# Mutating an antibody Fv against a bacterial ribosome-associated protein

The target was a bacterial ribosome-associated protein: MPPRSPIPQPVIVRAVPIELCQFLKFGGLTGTGGEAKQVISQGLVTLNGTVETQKRKKLLAGDQVTYDGKTLVVALA

The starting Fv, numbered sequentially along each chain, was: VH: QVQLVQSGAEVKKPGASVKVSCKASGYTFTDHDLNWMRQAPGQGLEWMGWIDPSNGEKTYADKFQGRVTFTLDTSISTAYMELSRLRSDDTAVYYCAREEDEETWSNIIDIWGQGTLVTVSS VL: DVVMTQSPLSLPVTLGQPASISCRSSQSLILGEDLTFLHWYLQKPGQSPQLLIYEVSNRYSGVPDRFSGSGSGTDFTLKISRVEAEDVGVYYCMQNLQDPRTFGQGTKLEIK

A model of the two together, with the target as the first chain:
Amino acid sequence: MPPRSPIPQPVIVRAVPIELCQFLKFGGLTGTGGEAKQVISQGLVTLNGTVETQKRKKLLAGDQVTYDGKTLVVALA
Amino acid sequence: QVQLVQSGAEVKKPGASVKVSCKASGYTFTDHDLNWMRQAPGQGLEWMGWIDPSNGEKTYADKFQGRVTFTLDTSISTAYMELSRLRSDDTAVYYCAREEDEETWSNIIDIWGQGTLVTVSS
Amino acid sequence: DVVMTQSPLSLPVTLGQPASISCRSSQSLILGEDLTFLHWYLQKPGQSPQLLIYEVSNRYSGVPDRFSGSGSGTDFTLKISRVEAEDVGVYYCMQNLQDPRTFGQGTKLEIK
């Protein structure tokens, strides 16, 4: 059985697309931009359930990002 | 001291290629993305694309897709930009510049190379 | 592409007087409440560009406090409270929220 993510928490942004690394830091999943780059490159971040390693992957409204057991969703204001 | 040192000026004929080098010092080369810009004489700045020295991930601006290639030699902390099938309107100063990503959220460009003049003339 | 429009394109200023440069973007540059992807650069004669102001209003290290930035959304302003001779050059606004990253046309500041 696939693991279940926690209930996604919306993070309100005023523009899309947004880069994956910017979203990790803006949404508080990482403390620094360097941490965001490193965890993405190590394959520790999933985008919509799939591991994503491109730090500048463009996100759109409704995209879900999971790291360290937390799931955030891009919510366009 | 953080520094980007570029190769010297070039004079080329239409149809040729040019390869500009950008050597980094004073920081860990693979920790910061590099951007390439150009500036035609008396004109504004134009972004050409970026490259991540840690893994080779890159994007070329659409205008240059098919003519520009970014490469790296991480053993000597050096990036390269090659522009092919040169035209007279490619005459410009070409810049490499690094992104700061530890203090800011926006991946700002904070340090620029000195520029490389490429002149394309018959 | 996000179009960045500066005004004026030429700005002659008397030494010691204030200067103001406007930059407008064709799209909002706001990502979040306090995060806006608008930056200012100065290119002094014969030099490469240098960062002045990042994220609308933050002075980069070593930039004198006579430089300030303000604005929101699509309308931004760079101000110099008292122009000095070393401020001569071309000022560019730049956005990096959307690819391609784009610059304004430049504002040439000169001492008259």

All structures and binding effects described here were computed, not measured.

## 1. VL Arg101 to Tyr

Mutating VL Arg101 to Tyr, in CDR-L3, was predicted to improve binding. The arginine had held its positive charge close to target Arg56, whereas the neutral tyrosine hydrogen-bonded to that residue. Relief of the repulsion probably helped, although the pose also shifted and the CDR-H3 backbone gained hydrogen bonds to target Gln22, Gly33 and Gly34. This mutant became the best design so far.

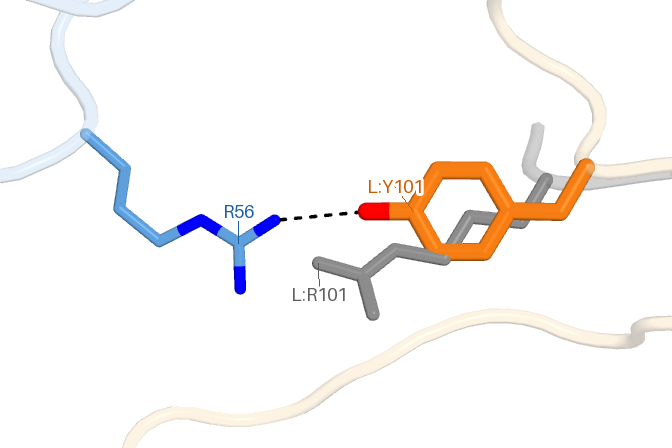
VL Arg101 to Tyr beside target Arg56, with the old side chain in gray, the new one in orange and the target in blue. Dashes in these pictures mark polar contacts in a single prediction; some don't hold up in repeat predictions, and the text doesn't count them.

## 2. VL Leu31 to Phe

VL Leu31 to Phe, in CDR-L1, was strongly disfavored by the calculation. Leucine had nestled against target Ala15, Ile18, Gln22 and Phe26 while its backbone hydrogen-bonded to that of target Arg14. The mutant could not be placed reliably on the target, so crowding by the larger ring remained only a possible explanation. Leucine was kept.

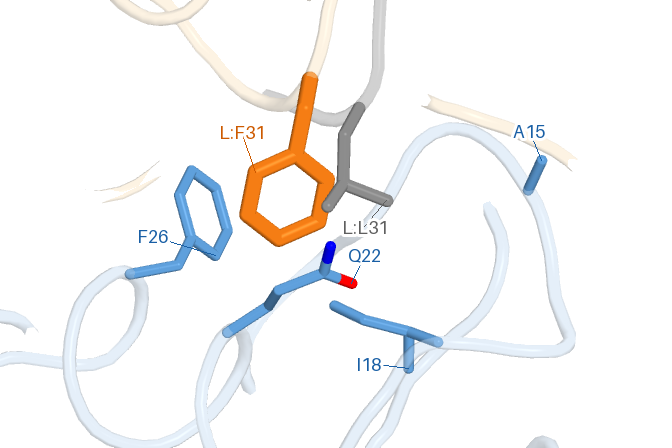
VL Leu31 to Phe, with target Ala15, Ile18, Gln22 and Phe26.

## 3. VL Asp99 to Pro

VL Asp99 to Pro, in CDR-L3, came out behind in the prediction. Aspartate had formed a salt bridge with target Lys58, but proline only grazed target Glu19. Losing the charge pair was the likeliest cost, though hydrogen bonds from CDR-H3 also rearranged. The mutation was dropped.

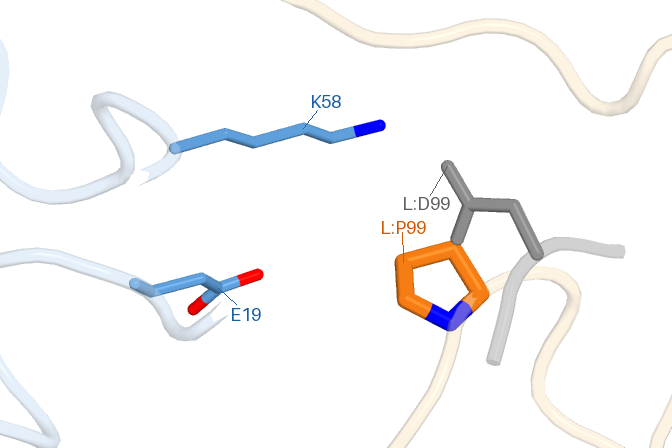
VL Asp99 to Pro, with target Glu19 and Lys58.

## 4. VL Phe37 to Trp

VL Phe37 to Trp, in CDR-L1, was predicted to impair binding severely. Both rings lay against target Gln22, so the local contact did not explain the result. The pose shifted, however, and CDR-H3 lost contacts with target Gly31, Gly33 and Gly34, suggesting that the larger indole could not fit without disturbing the interface. Phenylalanine stayed.

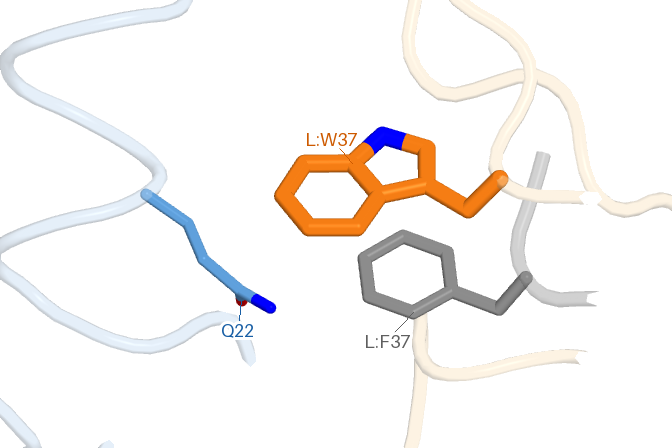
VL Phe37 to Trp beside target Gln22.

## 5. VL Leu31 to Gly

VL Leu31 to Gly fell far behind the best design so far in the prediction. Glycine only brushed target Arg14 and Ala15, giving up both the leucine's packing and its backbone hydrogen bond. The pose moved, and a new contact between VL Glu33 and target Phe26 did not compensate. Together with the phenylalanine mutant, this suggested a site that needed filling by a side chain of the proper size, and leucine was retained.

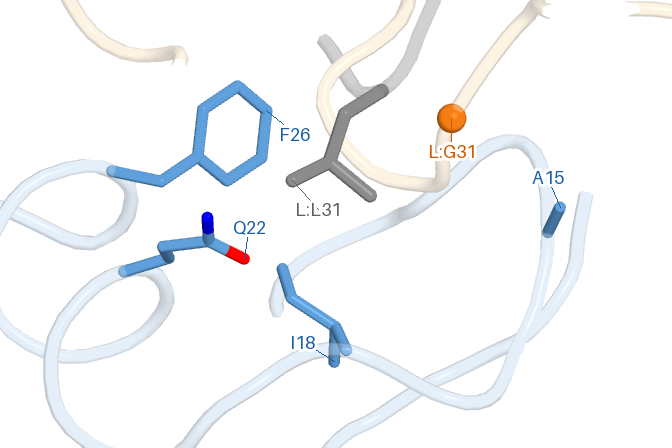
VL Leu31 to Gly, with target Ala15, Ile18, Gln22 and Phe26.

## 6. VH Thr104 to Ala

VH Thr104 to Ala, in CDR-H3, left predicted binding essentially unchanged. Threonine had scarcely reached target Gly33, and alanine made a backbone hydrogen bond to target Lys25. The backbone bonds from VH Glu102 and Glu103 to target Gly34 and Gly33 disappeared, while VL gained packing on target Val13 and Ala15. Those bonds therefore seemed dispensable or readily offset. The mutation was not carried forward.

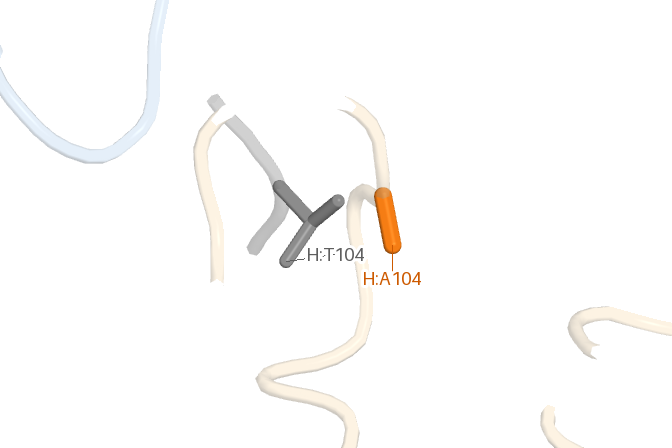
Close-up of VH Thr104 to Ala.

## 7. VH Ser106 to His

The calculation heavily disfavored VH Ser106 to His, in CDR-H3. Serine had made only glancing contact with target Gln22, and the mutant gave no dependable binding geometry. The imidazole ring may have needed more room than the loop offered, but the contacts could not establish this. Serine was kept.

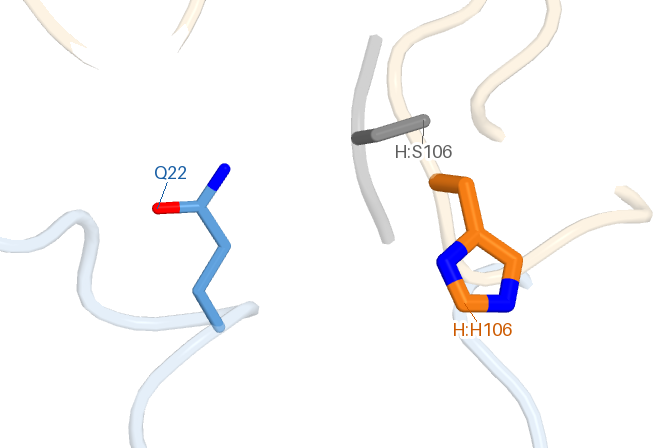
VH Ser106 to His, laid onto the earlier design's pose, beside target Gln22.

## 8. VH Asp101 to Ser, VH Ser106 to Ala and VL Leu31 to Val

Combining VH Asp101 to Ser, VH Ser106 to Ala and VL Leu31 to Val was predicted to impair binding greatly. In a shifted pose, VH position 101 traded a salt bridge with target Lys37 for a backbone hydrogen bond to target Lys25, and VH Ala106 made no lasting contact. VL Val31 merely skimmed the hydrophobic patch and lacked the backbone bond to target Arg14. Lost charge pairing and looser packing were both plausible causes, but no mutation could be singled out, and none was kept.

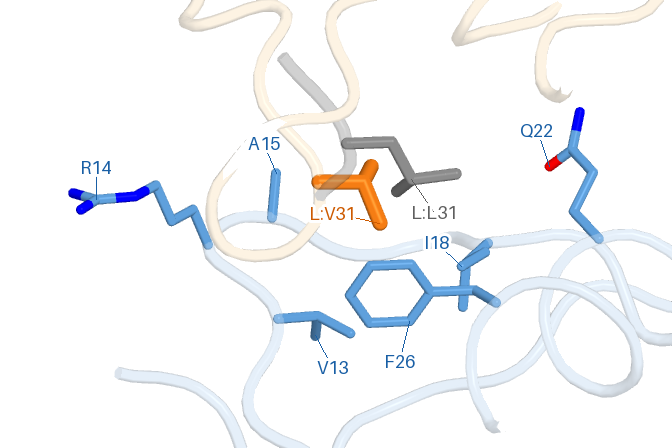
VL Leu31 to Val, with target Val13, Arg14, Ala15, Ile18, Gln22 and Phe26.

## 9. VH Trp105 to Lys, VL Ile30 to Val and VL Gln98 to Lys

The mutant carrying VH Trp105 to Lys, VL Ile30 to Val and VL Gln98 to Lys came out far behind in the prediction. The CDR-H3 tryptophan had covered target Gln22, Lys25 and Gly31 through Gly33, and hydrogen-bonded to the backbone of target Cys21. VL Ile30 had rested on target Arg14, while VL Gln98 had no regular partner. No reliable complex emerged, and this mutant alone could not show which change mattered. It was set aside.

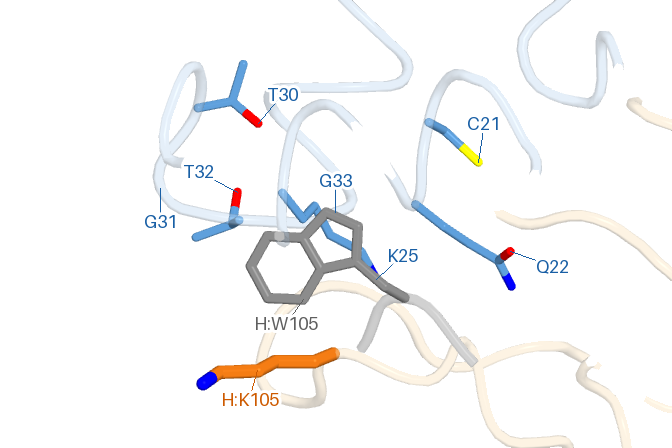
VH Trp105 to Lys, with target Cys21, Gln22, Lys25 and Thr30 through Gly33.

## 10. VH Trp105 to Lys

On its own, VH Trp105 to Lys was strongly disfavored by the calculation. Again no trustworthy pose was found, so this mutation was sufficient to account for the previous result. Lysine presumably removed a broad packing surface while bringing positive charge near target Lys25. The best design so far still carried only VL Arg101 to Tyr.

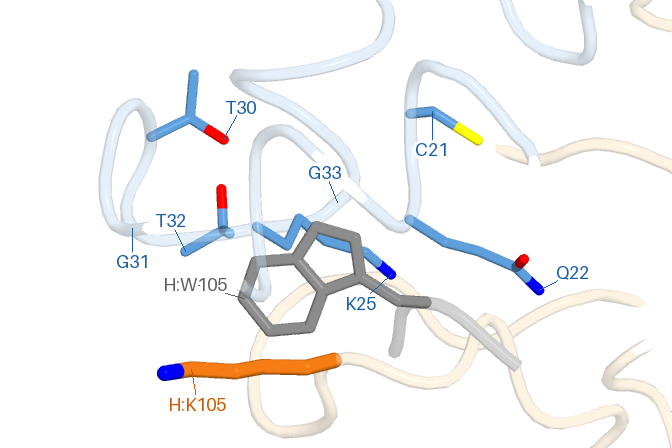
VH Trp105 to Lys as a single mutation, with target Cys21, Gln22, Lys25 and Thr30 through Gly33.

## 11. VH Trp105 to Leu, VL Ile30 to Trp and VL Gly32 to Ile

Together, VH Trp105 to Leu, VL Ile30 to Trp and VL Gly32 to Ile were favored by the calculation. VH Leu105 preserved the packing on target Gln22, Lys25 and Gly33 and the backbone hydrogen bond to Gln22, suggesting that a smaller hydrophobic residue could serve there. In CDR-L1, VL Trp30 lay on target Arg14 as isoleucine had, and VL Ile32 packed against target Phe26, which glycine had hardly reached.

The added hydrophobic contact was a plausible source of the gain, but its effect was not isolated. All three mutations entered the best design so far.

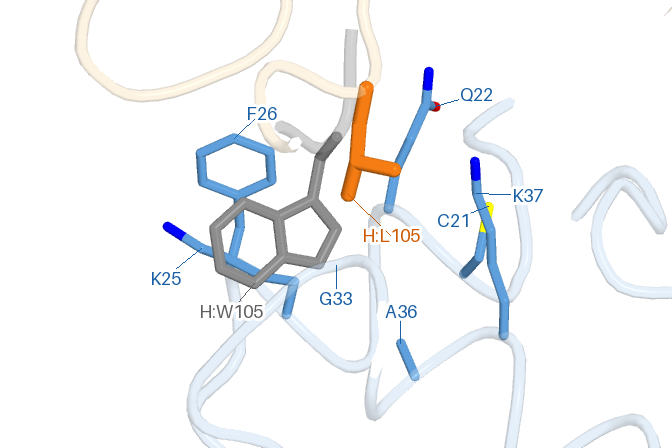
VH Trp105 to Leu among target residues including Cys21, Gln22, Lys25 and Gly33.

## 12. VL Trp30 to Val

VL Trp30 to Val came out ahead in the prediction. Valine still leaned on target Arg14, so a large ring appeared unnecessary for that contact. Elsewhere, VH Glu57 and Glu102 gained packing on target Arg56 and Lys37 respectively, while VH Asp101 lost its salt bridge to Lys37. The compact side chain may have let the interface settle better, though the local contact gave no clear reason. Valine was carried forward.

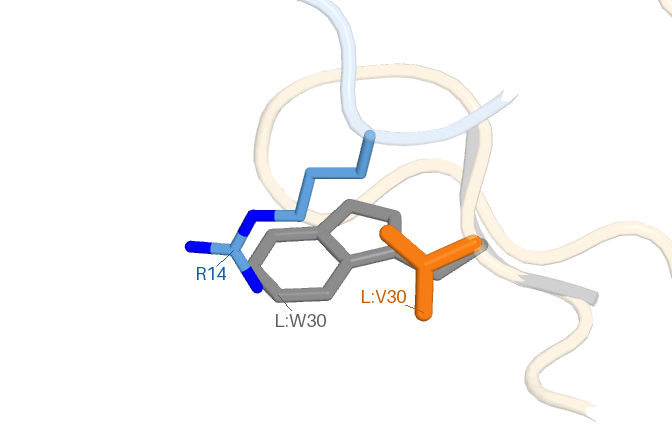
VL Trp30 to Val beside target Arg14.

## 13. VL Val30 to Phe

VL Val30 to Phe was predicted to impair binding. The contact with target Arg14 persisted, but VH Glu102 no longer packed against target Lys37. Both aromatic residues tried here trailed valine and lacked that distant contact, hinting that bulk affected how the Fv sat. Valine stayed.

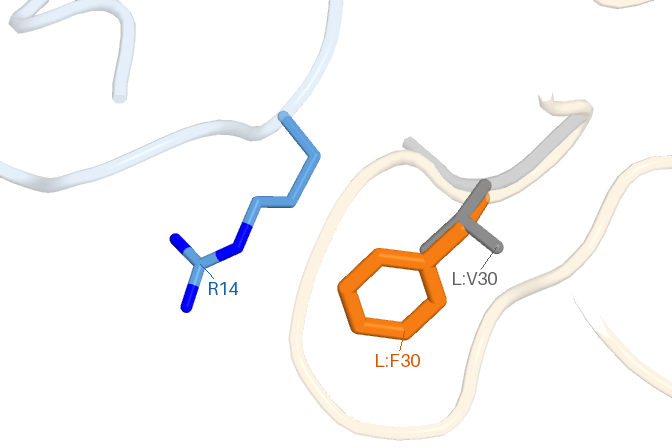
VL Val30 to Phe beside target Arg14.

## 14. VH Asp33 to Tyr, VH Glu103 to His and VH Asn107 to Gln

The combination of VH Asp33 to Tyr, VH Glu103 to His and VH Asn107 to Gln was disfavored by the calculation. In CDR-H1, tyrosine replaced a salt bridge to target Arg56 with packing on target Lys55 and Arg56. In CDR-H3, histidine lost the glutamate's faint contacts, while glutamine kept the hydrogen bond to target Glu19 and also reached Arg56. VH Glu57 lost its bonds to the target backbone at Lys55 and Arg56.

Packing seemed a poor substitute for polar pairing at this basic loop, although the mutations were not tested separately. None was adopted.

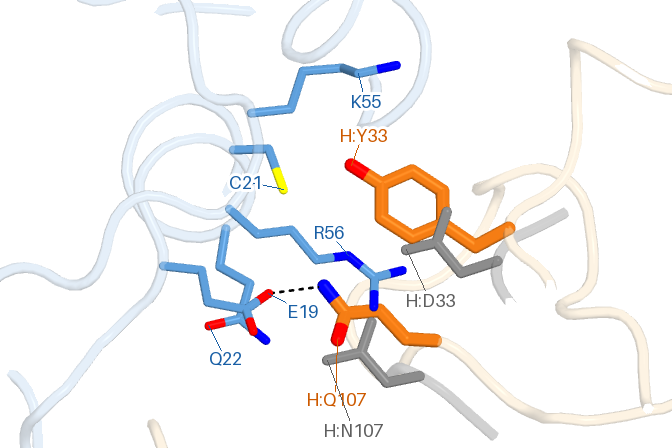
VH Asn107 to Gln and VH Asp33 to Tyr, with target Glu19, Cys21, Gln22, Lys55 and Arg56.

## 15. VH Leu105 to Val, VL Leu35 to Gly and VL Leu97 to Phe

With VH Leu105 to Val, VL Leu35 to Gly and VL Leu97 to Phe, the design came out far behind in the prediction. VH Val105 kept its backbone bond to target Gln22 but lost the leucine's packing. VL Gly35, in CDR-L1, gave up the contact with target Phe26, while VL Phe97, in CDR-L3, still lay on target Ala15. Stripping hydrophobic surface from around the target helix probably contributed, though the individual effects were unresolved. The mutant was discarded.

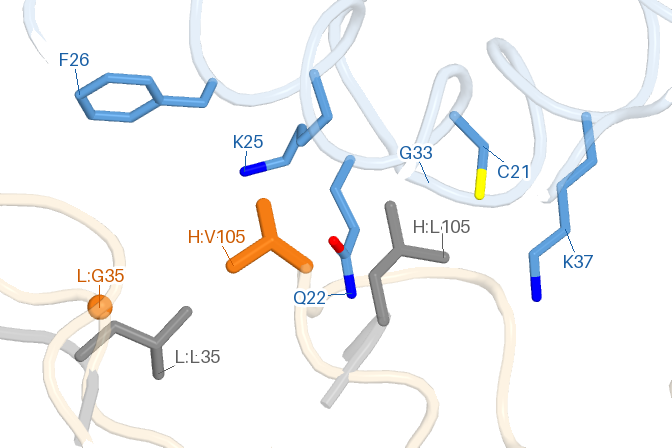
VH Leu105 to Val and VL Leu35 to Gly, with target residues including Gln22, Lys25, Phe26 and Gly33.

## 16. VH Ser54 to Glu

VH Ser54 to Glu, in CDR-H2, came out about level in the prediction. A hydrogen bond to target Lys55 became a salt bridge. That lysine was already paired with VH Asp52, so another carboxylate may have gained little beyond the cost of shedding its water. Serine was retained.

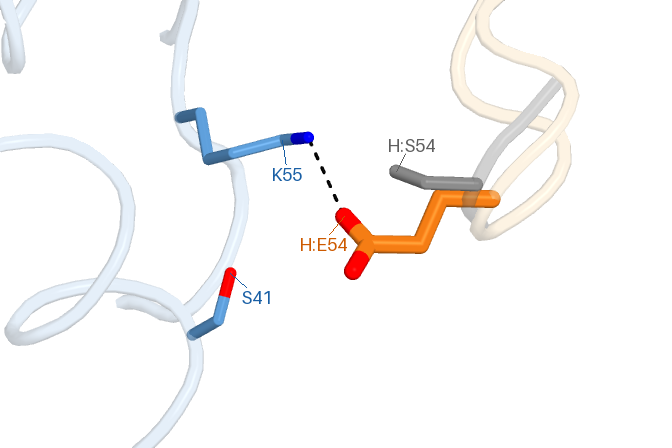
VH Ser54 to Glu, with target Ser41 and Lys55.

## What the predictions favored

The best design overall was mutant 12, predicted to bind far better than the start. It carried VH Trp105 to Leu, VL Ile30 to Val, VL Gly32 to Ile and VL Arg101 to Tyr, and its interface was modelled with confidence.

Its sequence was: VH: QVQLVQSGAEVKKPGASVKVSCKASGYTFTDHDLNWMRQAPGQGLEWMGWIDPSNGEKTYADKFQGRVTFTLDTSISTAYMELSRLRSDDTAVYYCAREEDEETLSNIIDIWGQGTLVTVSS VL: DVVMTQSPLSLPVTLGQPASISCRSSQSLVLIEDLTFLHWYLQKPGQSPQLLIYEVSNRYSGVPDRFSGSGSGTDFTLKISRVEAEDVGVYYCMQNLQDPYTFGQGTKLEIK

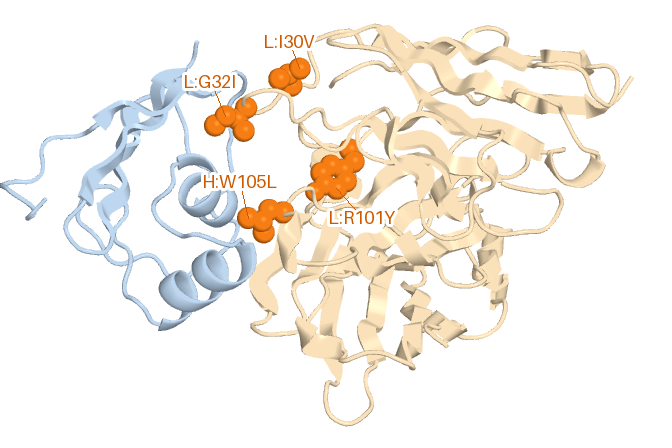
The final complex, with the target in pale blue, the binder in pale orange and side chains that differ from the start as orange spheres.

At the target's basic loop, the predictions favored acidic and hydrogen-bonding partners. VH Asp33 and Glu99 paired with target Arg56, supported by VH Trp50, VH Glu57 and a neutral tyrosine at VL position 101. VH Asp52 and Ser54 met target Lys55, and VL Asp99 met target Lys58.

Around the target helix and its neighboring hydrophobic patch, they favored aliphatic side chains of moderate size. VL Leu31 fitted target Ala15 and Ile18, VL Ile32 and Leu35 covered target Phe26, VL Val30 rested on target Arg14, and VH Leu105 lay across target Gln22 and Lys25.

The calculations argued against positive charge at VL 101 or VH 105, and against designs that gave up salt bridges to the basic loop. They also disfavored bulky rings at VL 30, VL 31 and VH 106, a larger ring at VL 37, and designs that shortened the packing leucines.